The binder covered a patch of β-strands and adjoining loops on the UPF0235 protein DSZ28_01075 from Gammaproteobacteria, where lysines and arginines lay among small nonpolar side chains. The binder, an 88-residue minibinder, met this surface with its first and third helices. No experimental measurements were used, so all structures and binding effects here are computed predictions.

Target sequence: MTSLRIKVVPGASRSEIAGWLNDRLKVRVAAVPENGKANRAVEDLLSKALGISSRQVHITAGTQSPRKTVEIEGLSLLDIKNQLGANNT

Starting binder: MTKKEKKELKKGLKAIKKLKEEDYEDALIMYKSRMSKKQIKEFKKEWDKAAIEIVQAQINHVLENGKPMTADEIDDAFDKFAEGFLAQ

Here is the predicted structure of the unmutated complex.
């Protein structure tokens, strides 16, 4: 199980992976920030982008914060960075 | 300031510039529904002002700690500045 740090931008025009802010993945979601809708949208976007089940993607910290931690089953951090295009600087 | 501290400060200033430039549009998206039309017009100016304040904090942080503020600390500083602007 791998911990991935993200920053969520809710209310975007569409859901997309927006690149990396150093070690934190920037994620835009179209959902509003309330009632867990943005969190669900993040889990769905990441599972699709990584080609895994949504059950393998869980927000475990920062549920009330734009800076969140996501637990990902079945992929290493290197796998995730390779699939999402890591910042190599 | 030592040579090592100058090197670390350069890294920290680069991190601030990156976040300032890359995060502005996302910060605007994130906060726009909570801003008046006047606040939206002023937001870029306030964002640039925040970056200047954070540069000063970064200098002090390197002098005190020998290392720059982390990207998370810088990002949090920008968010706190935006929240303060919205509270006006």
């Amino acid at each position: 199980m791998t911990s991935l740090r993200i920053k969520v931008v809710p209310g975007a025009s569409r859901s997309e992976i927006a690149g990396w802010l150093n070690d934190r993945l920037k994620v835009r979601v179209a959902a509003v920030p309330e009632n867990g809708k943005a969190n669900r949208a993040v889990e769905d976007l990441l599972s699709k982008a990584l080609g895994i089940s949504s059950r393998q993607v869980h927000i475990t910290a920062g549920t009330q914060s734009p800076r969140k931690t996501v637990e990902i089953e079945g992929l290493s951090l290197l796998d995730i960075k390779n699939q999402l295009g890591a910042n190599n600087t | 300031m030592t040579k090592k501290e100058k090197k670390e400060l350069k890294k920290g200033l680069k991190a601030i510039k990156k976040l300032k430039e890359e995060d502005y549009e996302d910060a605007l998206i994130m906060y726009k529904s909570r801003m008046s039309k006047k606040q939206i017009k002023e937001f870029k100016k306030e964002w640039d002002k925040a970056a200047i304040e954070i540069v000063q904090a970064q200098i002090n942080h390197v002098l005190e700690n020998g290392k720059p503020m982390t990207a998370d600390e810088i990002d949090d500083a920008f968010d706190k500045f935006a929240e303060g602007f919205l509270a006006q």

Each mutant was compared with its parent, the best design up to that point. Mutated positions belong to the binder, and the residues they contact belong to the target.

The first mutant combined M30L in helix 1 with D76E in helix 3. M30 had rested against P10 and P66, and D76 had formed a salt bridge with R67. With these mutations adopted, the binder was predicted to bind more tightly, and it became the parent. L30 kept P66, and E76 touched R67 without the bridge. D23 lost its bridge to K7, but T70 reached N22 and both A71 and D72 met L21, so the benefit may have come from altered seating.

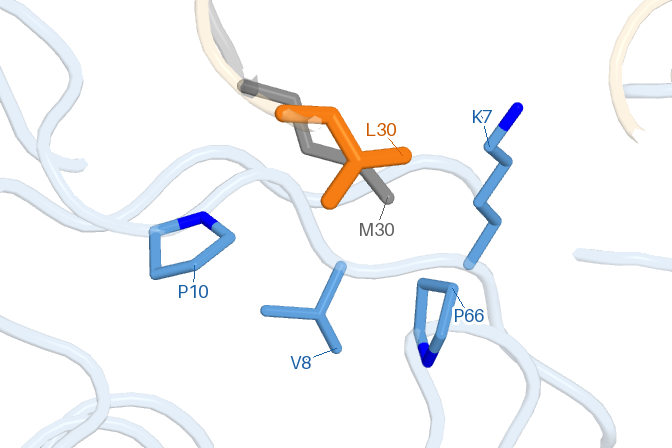
M30L near target K7, P10 and P66, with the old side chain gray, the new one orange and target residues blue. Dashes in these pictures mark polar contacts in a single prediction; only those that persist from model to model count as bonds in the text.

L19M and D72A changed a helix 1 leucine that only grazed L21 and a helix 3 aspartate that bridged R5, R24 and R67. The binder ended up with far worse predicted binding. It could not be placed reliably, probably because alanine left that arginine cluster without its acidic partner.

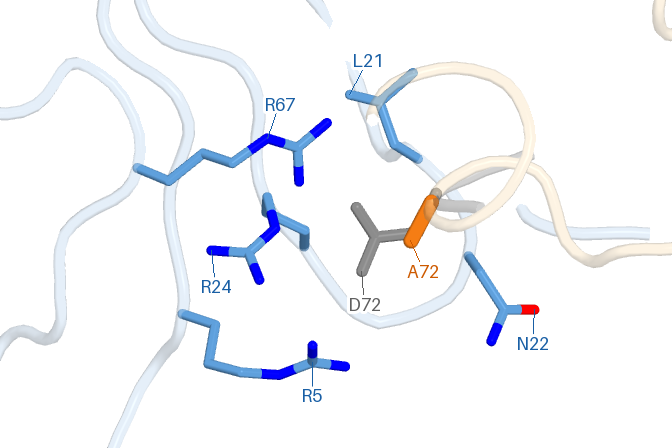
D72A, superimposed on the parent, with target R5, R24 and R67.

L19V came with D26Q, at a helix 1 aspartate that lay against V9 and paired with K26 and R28. This mutant was a far worse binder than the parent in the prediction. Its position was uncertain. Glutamine can hydrogen-bond but lacks the charge those basic residues likely required.

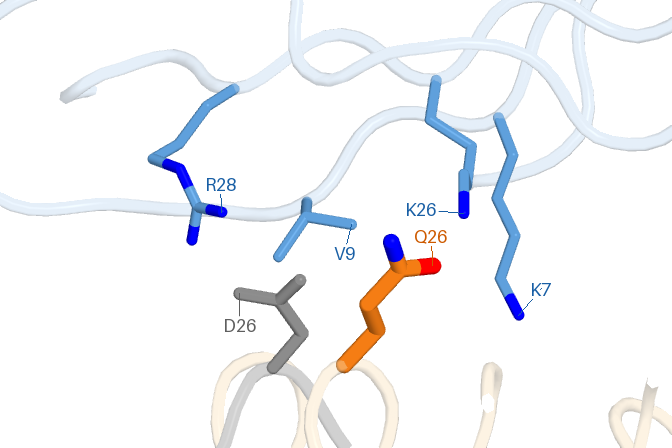
D26Q with target V9, K26 and R28.

L30I and D79E altered the contact with P66 and the helix 3 salt bridges to K7 and R67. The mutant was computed to be a weaker binder than the parent. I30 touched V9 instead of P66, and the longer E79 held R67 but lost K7. Either change could have cost affinity.

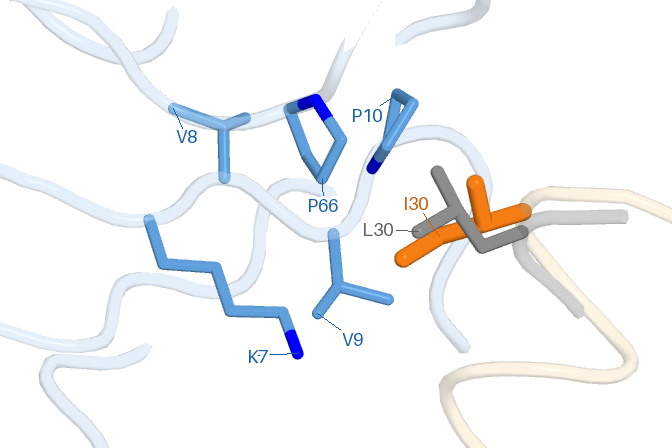
L30I with target V9, P10 and P66.

T70D changed a loop residue touching N22, and D75P a helix 3 aspartate that lay against L21 and bridged K7 and R67. With both in place, the binder was expected to bind far more loosely. No dependable pose emerged. Proline removes the polar side chain and tends to disrupt helices, making it the likelier culprit.

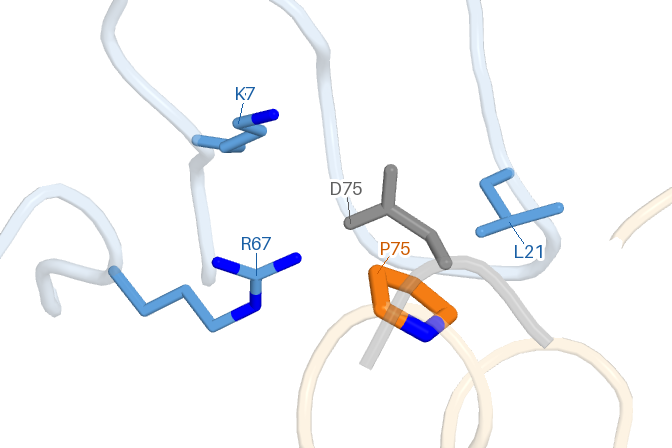
D75P with target K7, L21 and R67.

I29M, at the helix 1 contact with V9, was paired with D75Y, again between K7, L21 and R67. Modelled binding came out far worse. The binder found no clear placement, perhaps because a tyrosine ring was too bulky for that space.

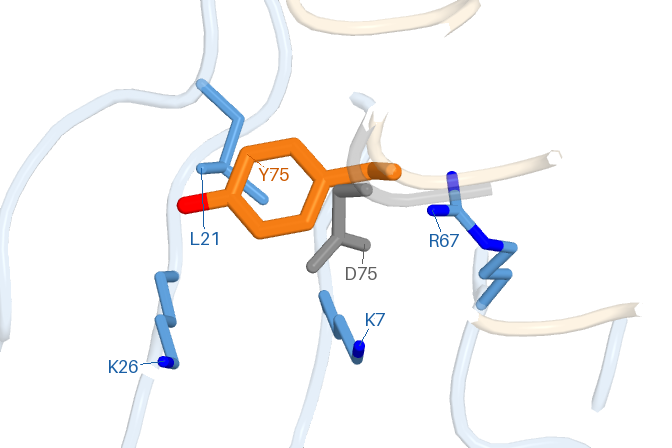
D75Y, superimposed on the parent, with target K7, L21 and R67.

I29L and A71L changed the residue against V9 and a helix 3 alanine against L21. This mutant was predicted to be a better binder and replaced the parent. Both leucines kept those partners, and L71 and D72 each gained a backbone hydrogen bond to N22. Larger contact with L21 may have settled helix 3 against the N22 loop, although either mutation could have contributed.

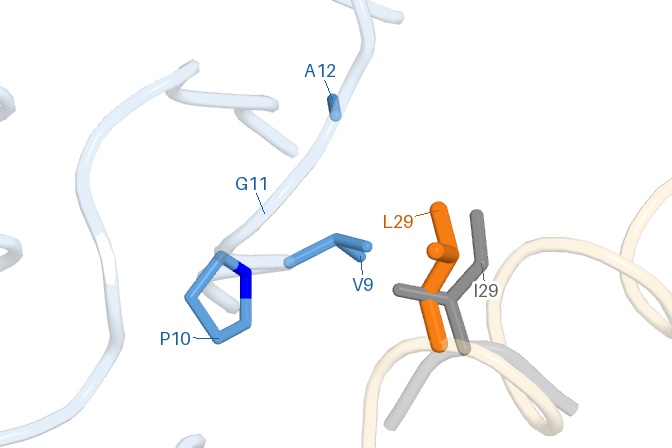
I29L with target V9, P10 and A12.

L71Y and D72S replaced the neighbors that held L21 and N22 and, through D72, the arginine cluster. The mutant was a far weaker binder by prediction. It adopted a different pose, with Y71 making no consistent contact and S72 hydrogen-bonding to the G11 backbone beside A12. Losing the acid plausibly released helix 3 from its site.

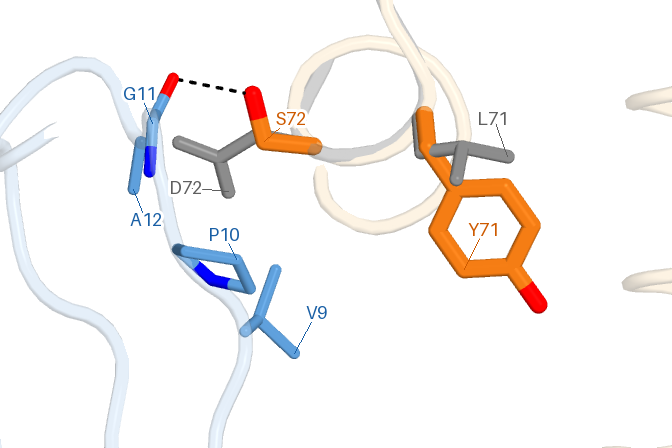
D72S and L71Y, with the parent superimposed on the mutant, near target V9, G11 and A12.

D26E lengthened the acid paired with K26 and R28, while L71A shortened the side chain against L21. Together they were predicted to loosen binding greatly. E26 kept its salt bridges but no longer nestled against R28. A71 still touched L21, but the hydrogen bonds to N22 and the L30 contact with P66 disappeared. Retaining the charge was apparently not enough to preserve the fit.

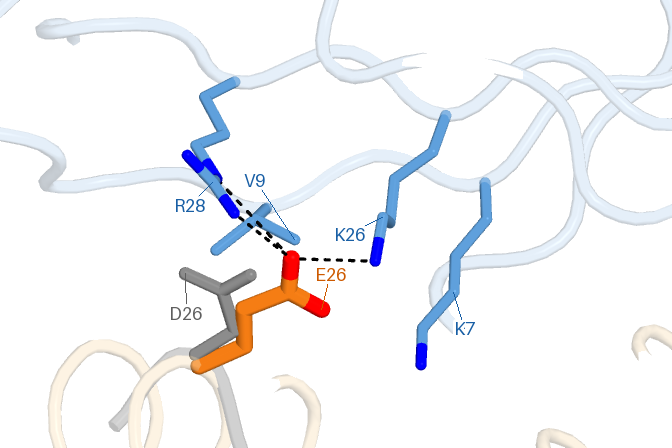
D26E with target V9, K26 and R28.

L71K and D75N changed the leucine at L21 and N22 and the aspartate bridging K7 and R67. The binder ended up binding better in the model, and both mutations were carried forward. K71 retained the leucine's contacts and added a hydrogen bond to the W20 backbone, as suits a long hydrocarbon stem with a polar tip. N75 hydrogen-bonded to K7 and R67, suggesting that a charge was unnecessary there.

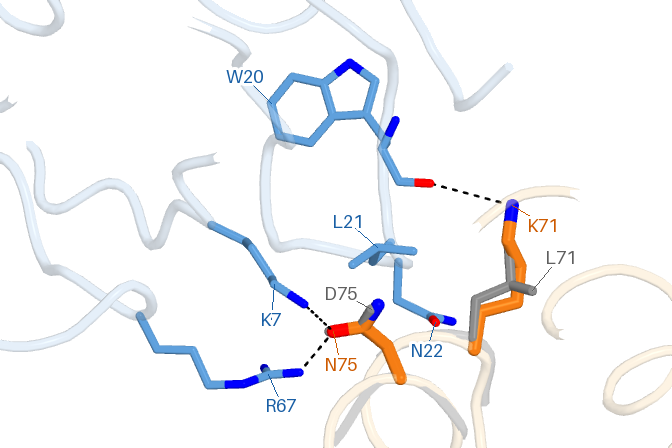
D75N and L71K with target K7, W20, L21, N22 and R67.

L30M and N75D restored starting residues where leucine touched P10 and P66 and asparagine bonded to K7 and R67. This mutant was a worse predicted binder than the parent. M30 met K7, V9 and P66 but not P10, and D75 regained its salt bridges. Those bridges evidently did not guarantee an advantage, though the two mutations could not be separated.

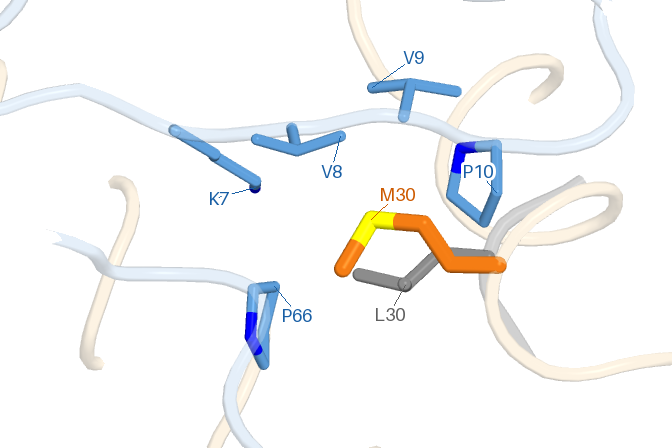
L30M with target K7, V9, P10 and P66.

L29K altered the leucine now against V9 and A12, and K71V the lysine at W20, L21 and N22. The mutant was computed to be a much weaker binder. Its placement was unreliable. Lysine put a charge on a nonpolar patch, and valine could not offer the hydrogen bond to W20, so both may have hurt.

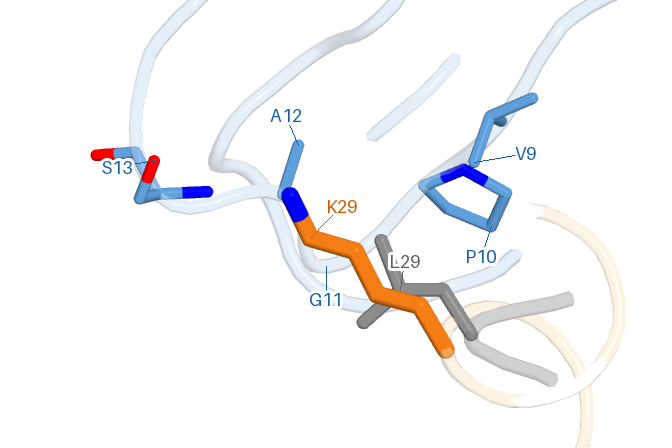
L29K, superimposed on the parent, with target V9, P10 and A12.

L29V and K71F revisited the same contacts, V9 and A12 for one and W20 through N22 for the other. With them, the binder was expected to hold the target far more loosely. No convincing complex formed. Valine may have been too short to cover its patch, and phenylalanine too broad and rigid beside the loop.

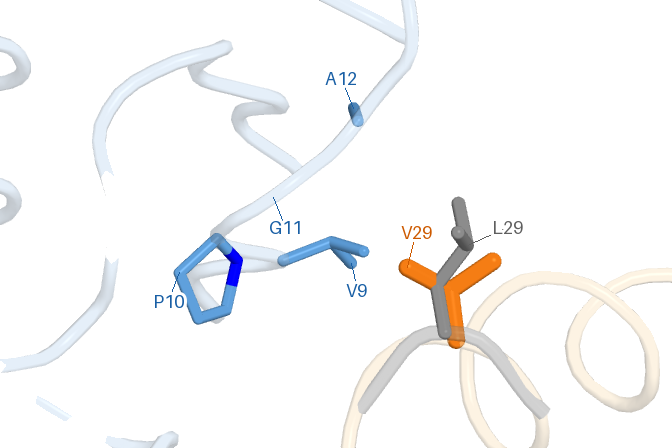
L29V with target V9, P10 and A12.

N75T and E76D changed the hydrogen-bond partner of K7 and R67 and the glutamate resting against R67. Predicted binding ended up far worse. T75 touched K7 and L21 but made no hydrogen bonds, probably for lack of reach. D76 bridged R67, yet D23 lost its bridge to K26, D26 its close fit with R28, and D72 its bond to N22.

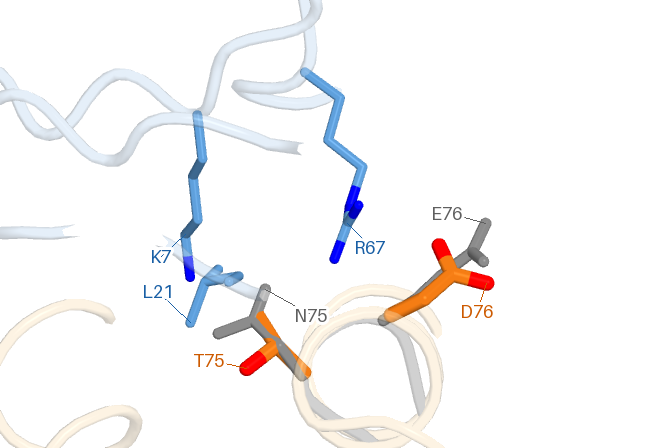
N75T and E76D with target K7, L21 and R67.

D26S and K71D replaced the acid at K26 and R28 and the lysine that reached the W20 backbone. The mutant was modelled as a far worse binder than the parent. It had no trustworthy pose. Serine could not form salt bridges, and aspartate lacked both the nonpolar stem and the hydrogen-bond donor of lysine.

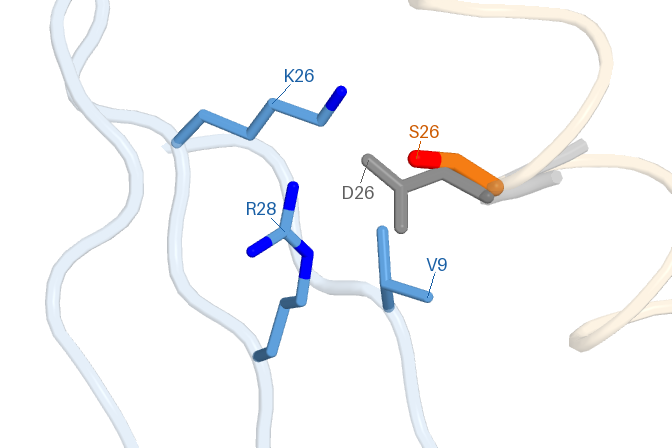
D26S, superimposed on the parent, with target V9, K26 and R28.

L30M and E76D returned the residues against the two prolines and R67 to their starting identities. This mutant was predicted to be a weaker binder. M30 again traded P10 for K7 and V9, and D76 recovered its salt bridge. The result agreed with the first mutant in favoring L30 and E76 as a pair, though the contacts did not clearly explain why.

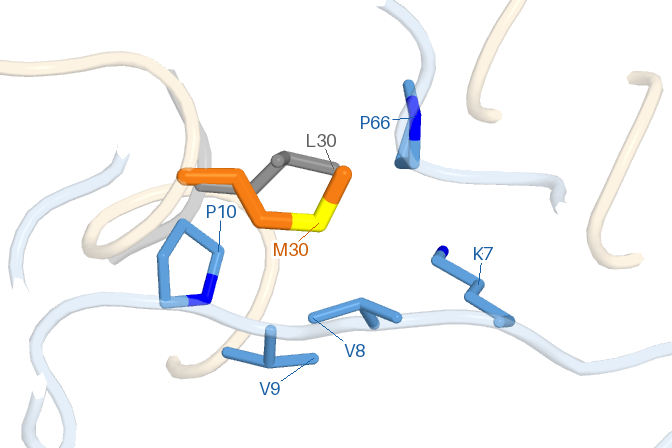
L30M with target K7, V9, P10 and P66.

K71Y and E76A changed the contacts with W20, L21 and N22 and with R67. Once they were introduced, the binder was computed to bind much more loosely. Its position could not be established. As in the other mutants with a ring at 71, bulk may have been the problem, although alanine also shortened the side chain facing R67.

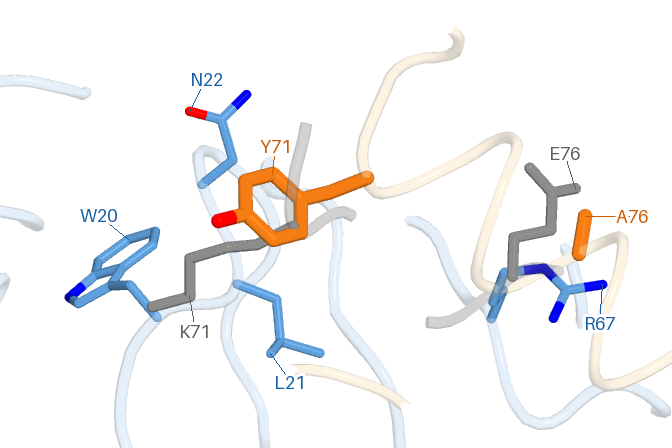
K71Y and E76A with target W20, L21, N22 and R67.

D72S and N75D removed the acid at R5, R24 and R67 and placed one at the asparagine bonded to K7 and R67. The binder ended up far worse in predicted binding. S72 held only N22, D75 bridged K7 and R67, and L30 lost P10. An acid one helical turn away apparently could not stand in for D72.

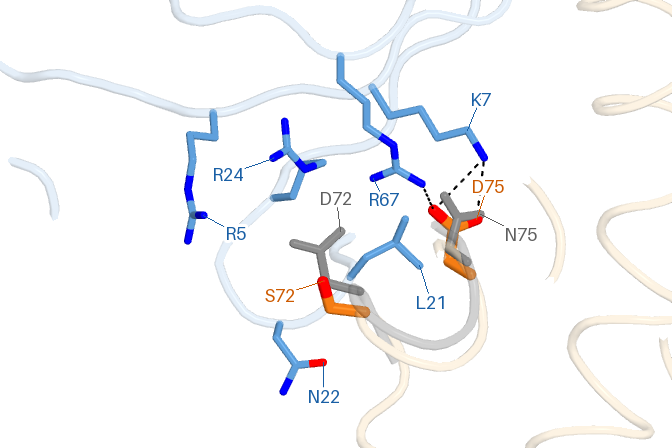
D72S and N75D with target R5, K7, R24 and R67.

The best design overall was the L71K and D75N mutant, which differed from the start by I29L, M30L, A71K, D75N and D76E. It was predicted to bind far better than the starting binder, with a confidently modelled interface.

Final binder: MTKKEKKELKKGLKAIKKLKEEDYEDALLLYKSRMSKKQIKEFKKEWDKAAIEIVQAQINHVLENGKPMTKDEINEAFDKFAEGFLAQ

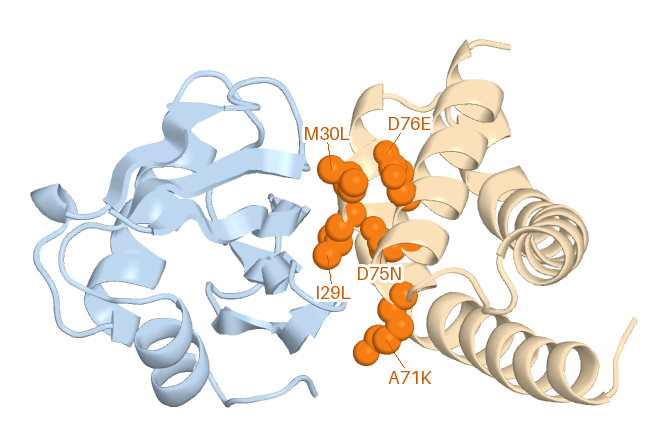
The final complex, with the target pale blue, the binder pale orange and side chains that differ from the start as orange spheres.

The predictions favored aspartates at binder position 26, facing K26 and R28, and at 72, facing R5, R24 and R67, supported by the salt bridges of D23 and D79. They favored leucines at 29 and 30 over the nonpolar patch of V9, P10, A12 and P66. Position 71 did best with a long, flexible side chain that could lie along L21 and donate a hydrogen bond to the W20 backbone. The preferred design also had asparagine at 75, bonding to K7 and R67, and glutamate at 76.

The changes to avoid, on these predictions, were replacing D26 or D72, putting a ring, valine or aspartate at 71, lysine or valine at 29, and proline, tyrosine or threonine at 75. Extra salt bridges at 75 or 76 brought no evident benefit despite the basic surface. Because all mutations came in pairs, each single-position preference remained an inference.